Client: The target is 3-hydroxyacyl-ACP dehydratase from Bacteroidota: MLHDNLYKIDAFTNVDGKIEASLTIDAAHKIFEGHFPGQPVLPGVCMMQIFKELLEKANGQKLFMYQADSSKFLSMVDPHQTRRLNFVIDYTSTEGYIKANGILKSEDVTFLKLSNCSFKVEIN

The starting nanobody is: EVQLVESGGGLVQPGRSLTLSCAASGFTSSVGLMGWYRQAPGKQRELVAAIEGEATRYADSVKGRFTISRDNAKNSIYLQMNSLRPEDTALYYCAAFSFSKLKLYWGQGTQVTVSS

A model of the two together, with the target as the first chain:
Amino acid sequence: MLHDNLYKIDAFTNVDGKIEASLTIDAAHKIFEGHFPGQPVLPGVCMMQIFKELLEKANGQKLFMYQADSSKFLSMVDPHQTRRLNFVIDYTSTEGYIKANGILKSEDVTFLKLSNCSFKVEIN
Amino acid sequence: EVQLVESGGGLVQPGRSLTLSCAASGFTSSVGLMGWYRQAPGKQRELVAAIEGEATRYADSVKGRFTISRDNAKNSIYLQMNSLRPEDTALYYCAAFSFSKLKLYWGQGTQVTVSS
């Protein structure tokens, strides 16, 4: 779980299957020492984990991603230059399943676009 | 076992081009973030270029001359080095980030020497 470790949620709304979250990245986190020394980058797998955690918060349940039609990593996040991020997520929930799209961005820069990501609700 | 194998280094004249390759194998999870570092004699290892999906980053000293690219089918990355200069002389390393281990993995390096 990266929430309250790598990032903080500054604002969170979940209305009619649309999540809007404002996030602050901990630029001093030790994960940035390991990649890349002198040139910190937020790895794409961390962005995917944040996406999953926001959907879990919206649904109150743990989720397992089993499919993604498209994940496009468009720009790199330098946590010293871009510490505040916005995640906009559209999702639909059908008994035990969630399908979602997401965009991670700052003001004018889009870092990640996710299309048709499918999740199963983890039972128990 | 994780392996990163670089190739394509050599001796070239200033102004010429080289292409470096790095093949990745043995990772237990998908590797998204990869890059090239270089180390010249007596200097610290520095980032040259990084790639993750379509996102790229370059050191200022190589912008406009070097291009990083990726072939997902071959699980490989490449560094196209154009307009080479003597200051590009270095041992070039491939690096890959492992989320499960939270660390970089390194190849053995391939030597690039730019000399008249």

Consultant: All structures and binding outcomes here are computed predictions, not measurements.

Client: The first round is R57K in the binder's CDR2, numbering each chain sequentially. R57 hydrogen-bonds to the backbone of target P40 and rests against V41. Would the edit be a gain or a loss for predicted binding?

Consultant: Neither one, so the starting design remains the reference, our best so far. K57 hydrogen-bonds to target Q39, touches M76 and forms a salt bridge with D78, while binder L104 loses contact with target H35. The new interactions probably offset the lost ones.

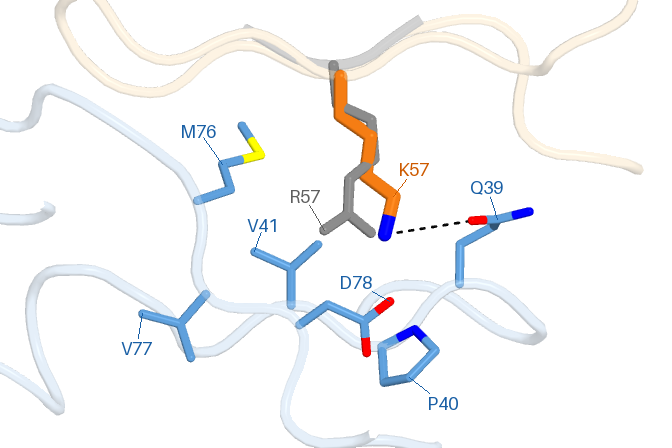
R57K, with the old side chain gray, the new one orange, and target residues including Q39, P40 and D78 blue. Here and below, any dashes link polar atoms that lie close in one sampled model; the description keeps to bonds found in a majority of the models.

Client: In CDR1, L33 sits against target F36, V41 and P43. Does L33Q compromise predicted binding relative to the reference?

Consultant: Yes, it does. No reliable pose emerges, but a polar amide plausibly suits that greasy loop surface less than leucine does.

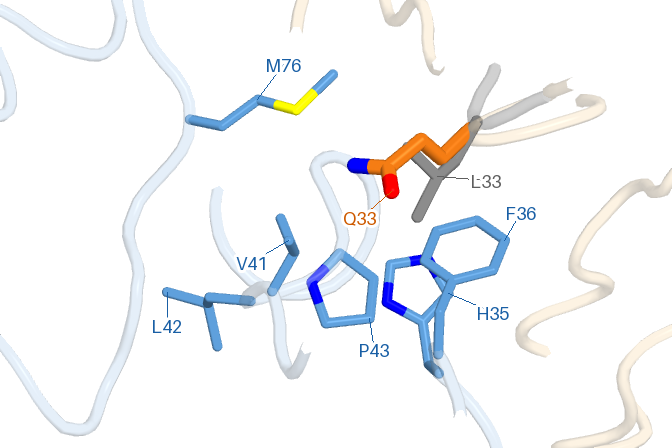
L33Q beside target F36, V41 and P43.

Client: A55 in CDR2 makes a backbone-to-backbone hydrogen bond with target F73 and nestles against L74, S75 and M76. Is A55M expected to raise affinity?

Consultant: No, predicted affinity falls, and the binder's placement becomes uncertain. Methionine may be too long for a spot where the two backbones come so close.

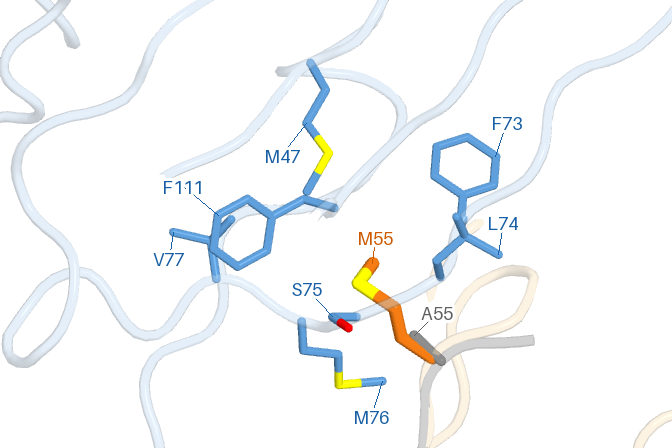
A55M laid onto the earlier design's pose, near target F73, L74, S75 and M76.

Client: A50, also in CDR2, touches target F36 and M76. Would A50Y be a gain or a loss?

Consultant: A predicted loss for binding. There is no dependable pose to inspect, though a large ring may not fit where a methyl group does.

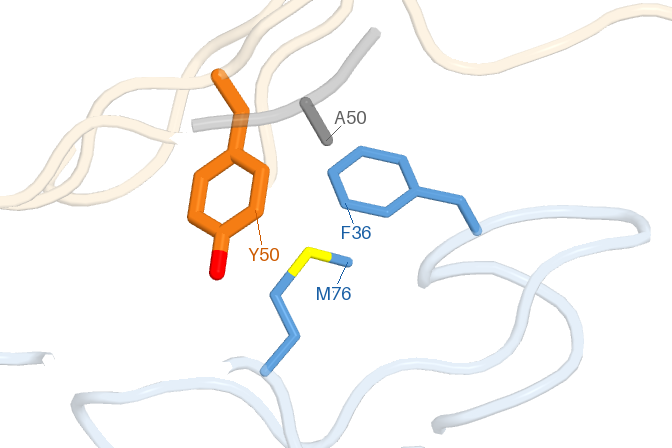
A50Y with target F36 and M76.

Client: Back at binder L33, which lies on target F36, V41 and P43, does L33P compromise binding?

Consultant: Yes, it is predicted to, and the complex has no clear arrangement. Proline lacks leucine's reach and a backbone NH, so it could disturb both packing and local structure.

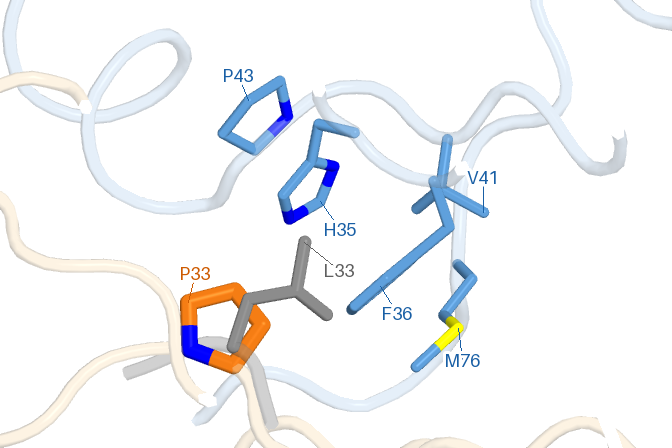
L33P near target F36, V41 and P43.

Client: Is A55G a gain for affinity? It removes the methyl group from the alanine that meets target F73 through M76.

Consultant: No, it reduces computed affinity, with no trustworthy pose. Glycine probably gives up useful packing and loosens the backbone that pairs with target F73.

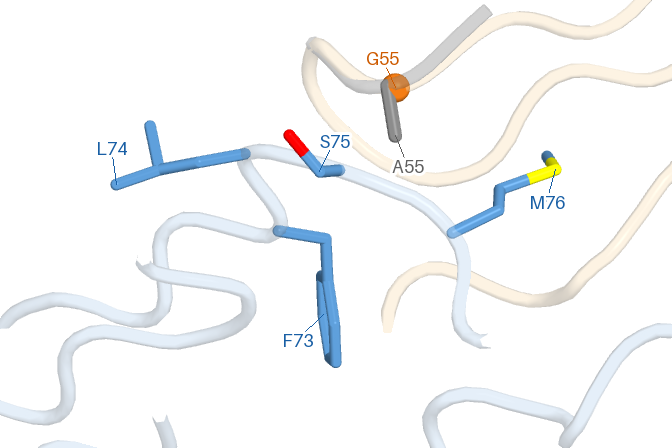
A55G alongside target F73, L74, S75 and M76.

Client: L33Y puts a ring where leucine meets target F36, V41 and P43. Gain or loss?

Consultant: A loss in modelled binding, and the new contacts cannot be read with confidence. Together with glutamine and proline, this suggests the site prefers leucine's particular size and nonpolar shape.

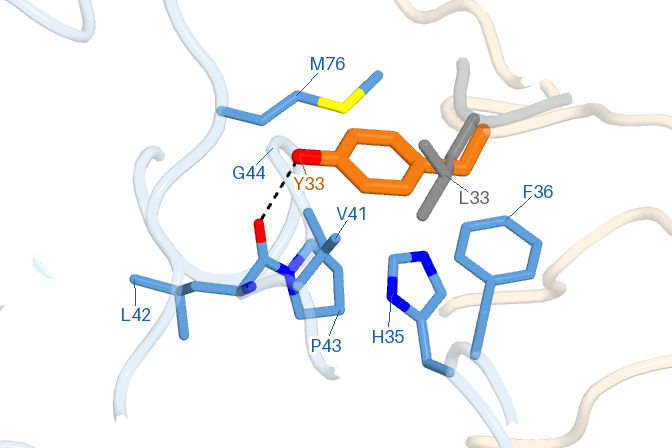
L33Y with target F36, V41, P43 and M76.

Client: Does A55R, at the alanine bonded to target F73 and touching L74, S75 and M76, compromise binding?

Consultant: Yes, according to the prediction, which leaves the pose unresolved. A long, charged side chain is probably hard to accommodate so near the target's backbone.

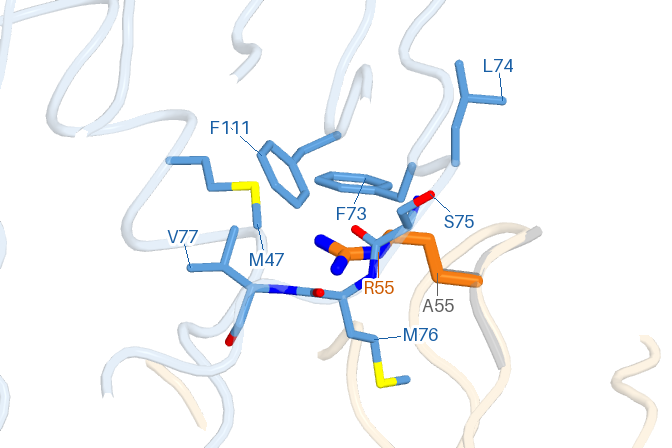
A55R overlaid on the earlier design's pose, beside target F73, L74, S75 and M76.

Client: In CDR3, F99 leans on target V45 and C46. Is F99N an affinity-raising edit?

Consultant: Yes, predicted affinity improves, and F99N enters the reference. N99 keeps the contact with target V45 but drops C46. That alone does not explain the gain; perhaps a smaller, polar residue sits more easily here.

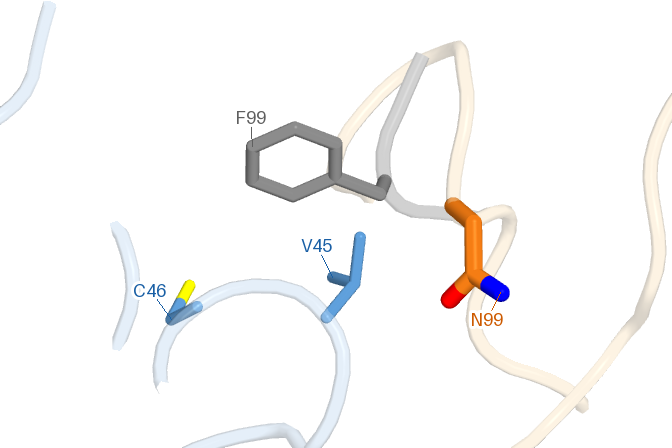
F99N next to target V45 and C46.

Client: In this reference, binder A55 bonds to the backbone of target F73 and touches L74 and S75. Would A55S be a gain or a loss?

Consultant: A large predicted loss, with no credible pose. Serine adds only a hydroxyl, which may be costly to bury without a partner, but the size of the drop is unexplained.

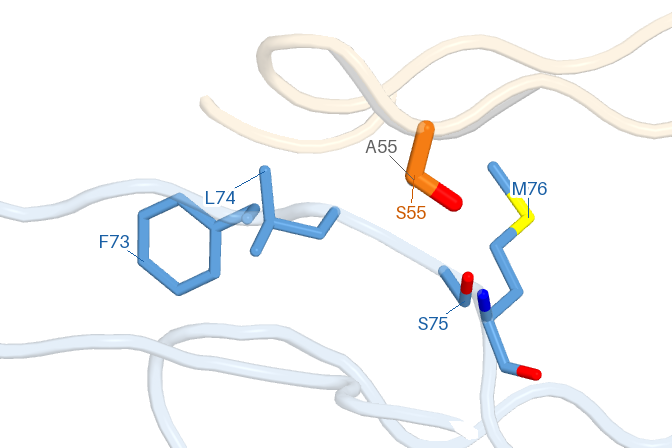
A55S near target F73, L74, S75 and M76.

Client: G53 in CDR2 only grazes target F73. Does G53H compromise binding?

Consultant: Yes, modelled binding weakens. H53 settles against target F73, and binder L33, Y37 and E54 gain contacts. However, binder E52 comes off target F73, A50 off target F36, and R57 loses its hydrogen bond to target P40. Making room for histidine seems to cost the rest of CDR2 more than it brings.

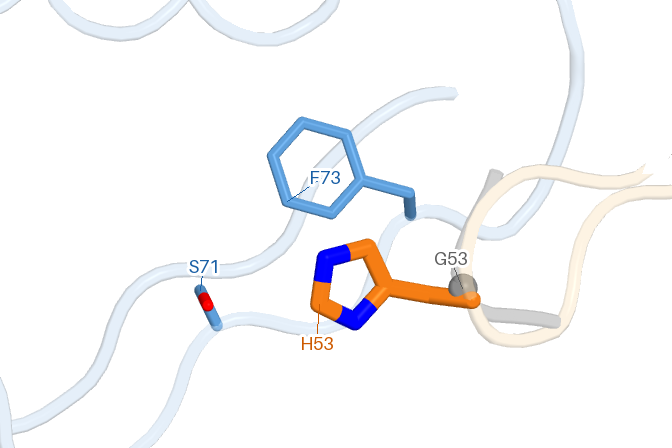
G53H with target S71 and F73.

Client: L104 in CDR3 rests on target H35. Does L104Y increase affinity?

Consultant: Yes, computed affinity improves, so L104Y joins F99N in the reference. Y104 still lies against target H35, and framework L47 gains a backbone hydrogen bond to target Q39. Binder L33 and A50 let go of target F36, and F97 of target H35. The broader ring may fit this loop better, though the gain could also come from the shifts around it.

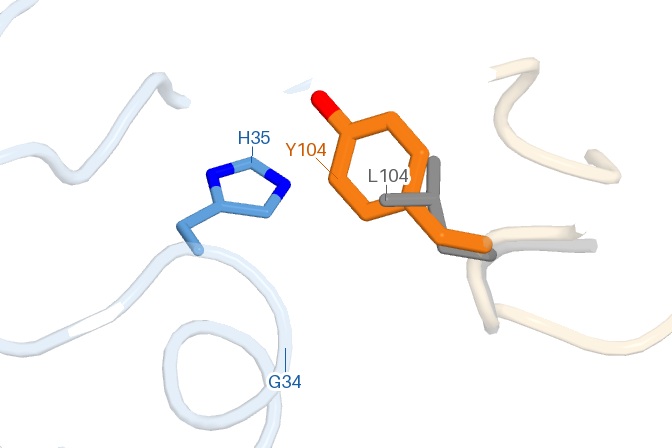
L104Y beside target G34 and H35.

Client: F97 in CDR3 contacts target I31 and P43. Would F97W be a gain or a loss?

Consultant: A loss for predicted binding. W97 touches the same residues, so the contacts offer no explanation. The larger ring may simply fit less comfortably.

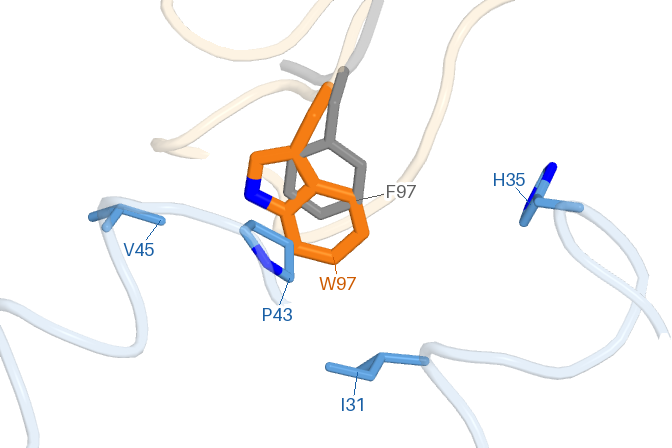
F97W among target I31, H35, P43 and V45.

Client: T56 in CDR2 just brushes target M76. Does T56V compromise binding?

Consultant: No, it is predicted to roughly match the reference, which keeps T56. Valine also only skims target M76, so trading a hydroxyl for a methyl probably changes little at the interface.

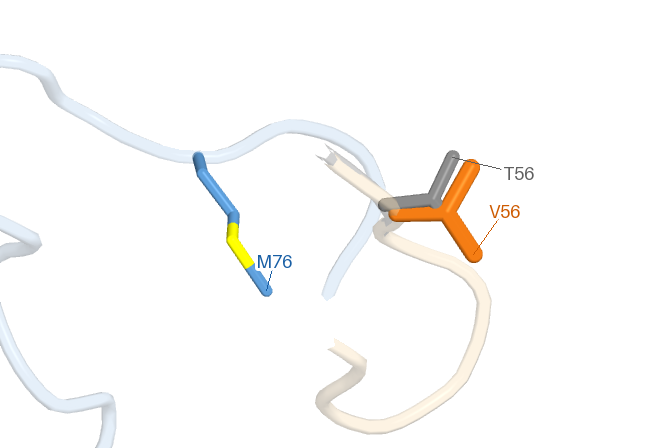
T56V with target M76.

Client: Is Y104P, replacing the tyrosine that lies on target H35, a gain for affinity?

Consultant: No, expected affinity drops. P104 hardly reaches target G34. The contacts lost with L104Y return, but binder L47 loses its hydrogen bond to target Q39, and L33 leaves target V41 and P43. Proline is probably too short and constrained to cover this loop as leucine or tyrosine can.

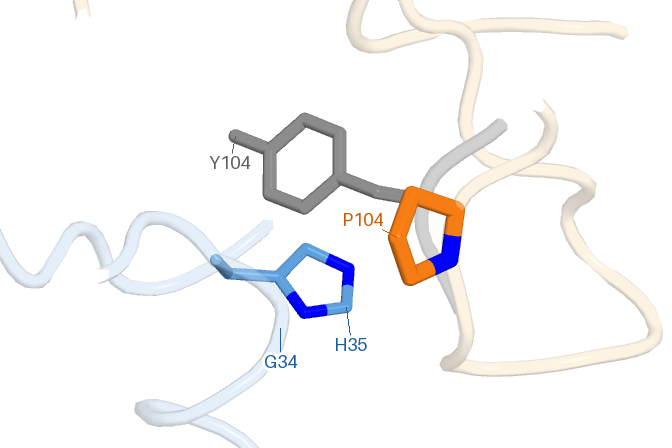
Y104P near target G34 and H35.

Client: Binder A55 still pairs with the backbone of target F73 and touches L74 and S75. Would A55V be a gain or a loss?

Consultant: A loss in computed binding. V55 touches target F73 through M76, but its backbone hydrogen bond is gone. Binder Y37, L47 and E52 also lose contacts, although Y104 gains a hydrogen bond to the backbone of target V41. The branched side chain may push the paired backbones apart.

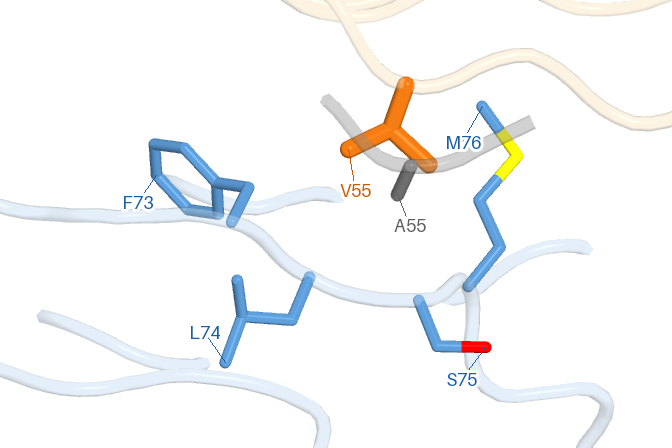
A55V beside target F73, L74, S75 and M76.

Client: Does A55N, at that same alanine against target F73, L74 and S75, compromise binding?

Consultant: Yes, severely in the prediction. N55 hydrogen-bonds to the backbone of target F73 and touches F73, L74 and M76, and binder Y104 bonds to the backbone of target V41. Yet neither binder position 54 nor 55 keeps its backbone-to-backbone bond, and R57 loses target P40 and V41. The amide seems to displace the backbone pairing without making up for it.

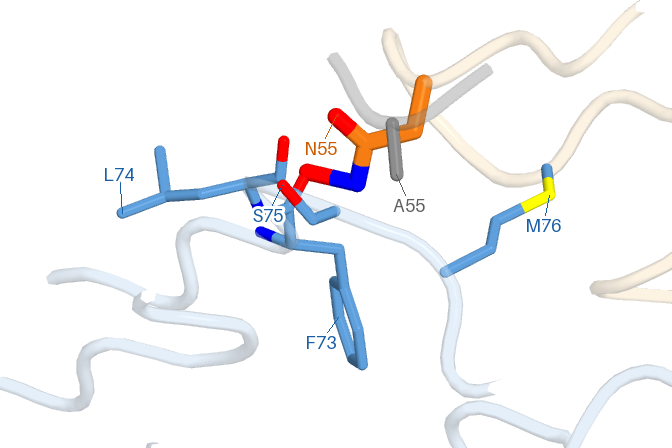
A55N with target F73, L74, S75 and M76.

Client: S30 in CDR1 has no persistent contact with the target. Is S30D an affinity-raising edit?

Consultant: Yes, predicted affinity improves, and S30D is carried into the reference. D30 makes no lasting contact either, so the interface does not account for it. An effect on loop shape or overall charge is possible.

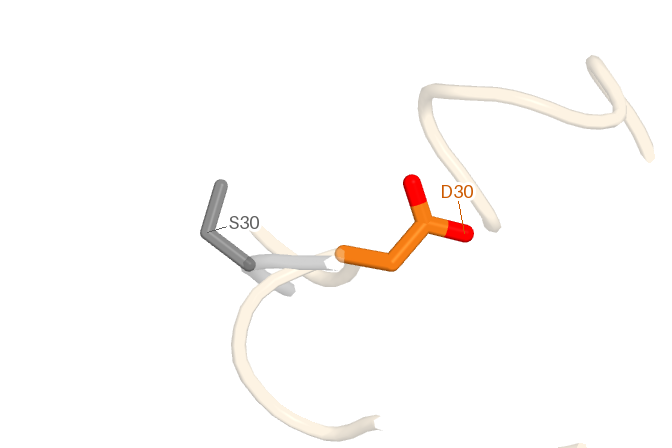
S30D, with no target residue close enough to be drawn.

Client: Which design comes out best overall?

Consultant: The one carrying S30D/F99N/L104Y: EVQLVESGGGLVQPGRSLTLSCAASGFTSDVGLMGWYRQAPGKQRELVAAIEGEATRYADSVKGRFTISRDNAKNSIYLQMNSLRPEDTALYYCAAFSNSKLKYYWGQGTQVTVSS

It is predicted to bind far better than the start, and its interface is modelled with confidence.

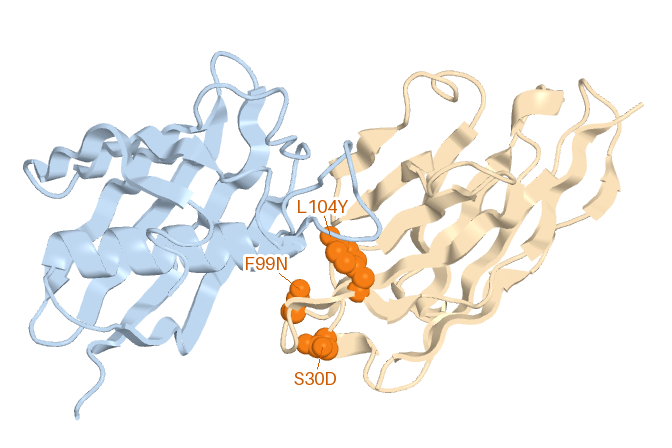
The whole final complex, with the target pale blue, the binder pale orange and the S30D/F99N/L104Y side chains as orange spheres.

Client: What does this target want from a binder?

Consultant: The predictions favor a CDR2 that lies close against the target's strand, with binder E54 and A55 bonding backbone to backbone with target F73. Position 55 wants alanine, which outperforms glycine, serine, valine, asparagine, methionine and arginine. Nearby, binder E52 bonds to the backbone of target G44, while R57 bonds to that of target P40 and forms a salt bridge with D78. Lysine does about as well at 57, and valine is tolerated at 56.

Around that pairing, they favor well-sized nonpolar and aromatic side chains. Binder L33 covers target V41, P43 and M76, and binder F97 covers target I31, P43 and V45. In the final model, binder Y104 and framework Y37 meet target F36, while framework W106 meets target H35. Polar residues are favored in places too: asparagine over phenylalanine at binder position 99, and aspartate over serine at 30.

On the binder, the predictions argue against adding bulk at A50, G53 or F97, putting proline at 104, swapping L33 for glutamine, proline or tyrosine, and accepting extra contacts at the expense of the backbone pairing with target F73.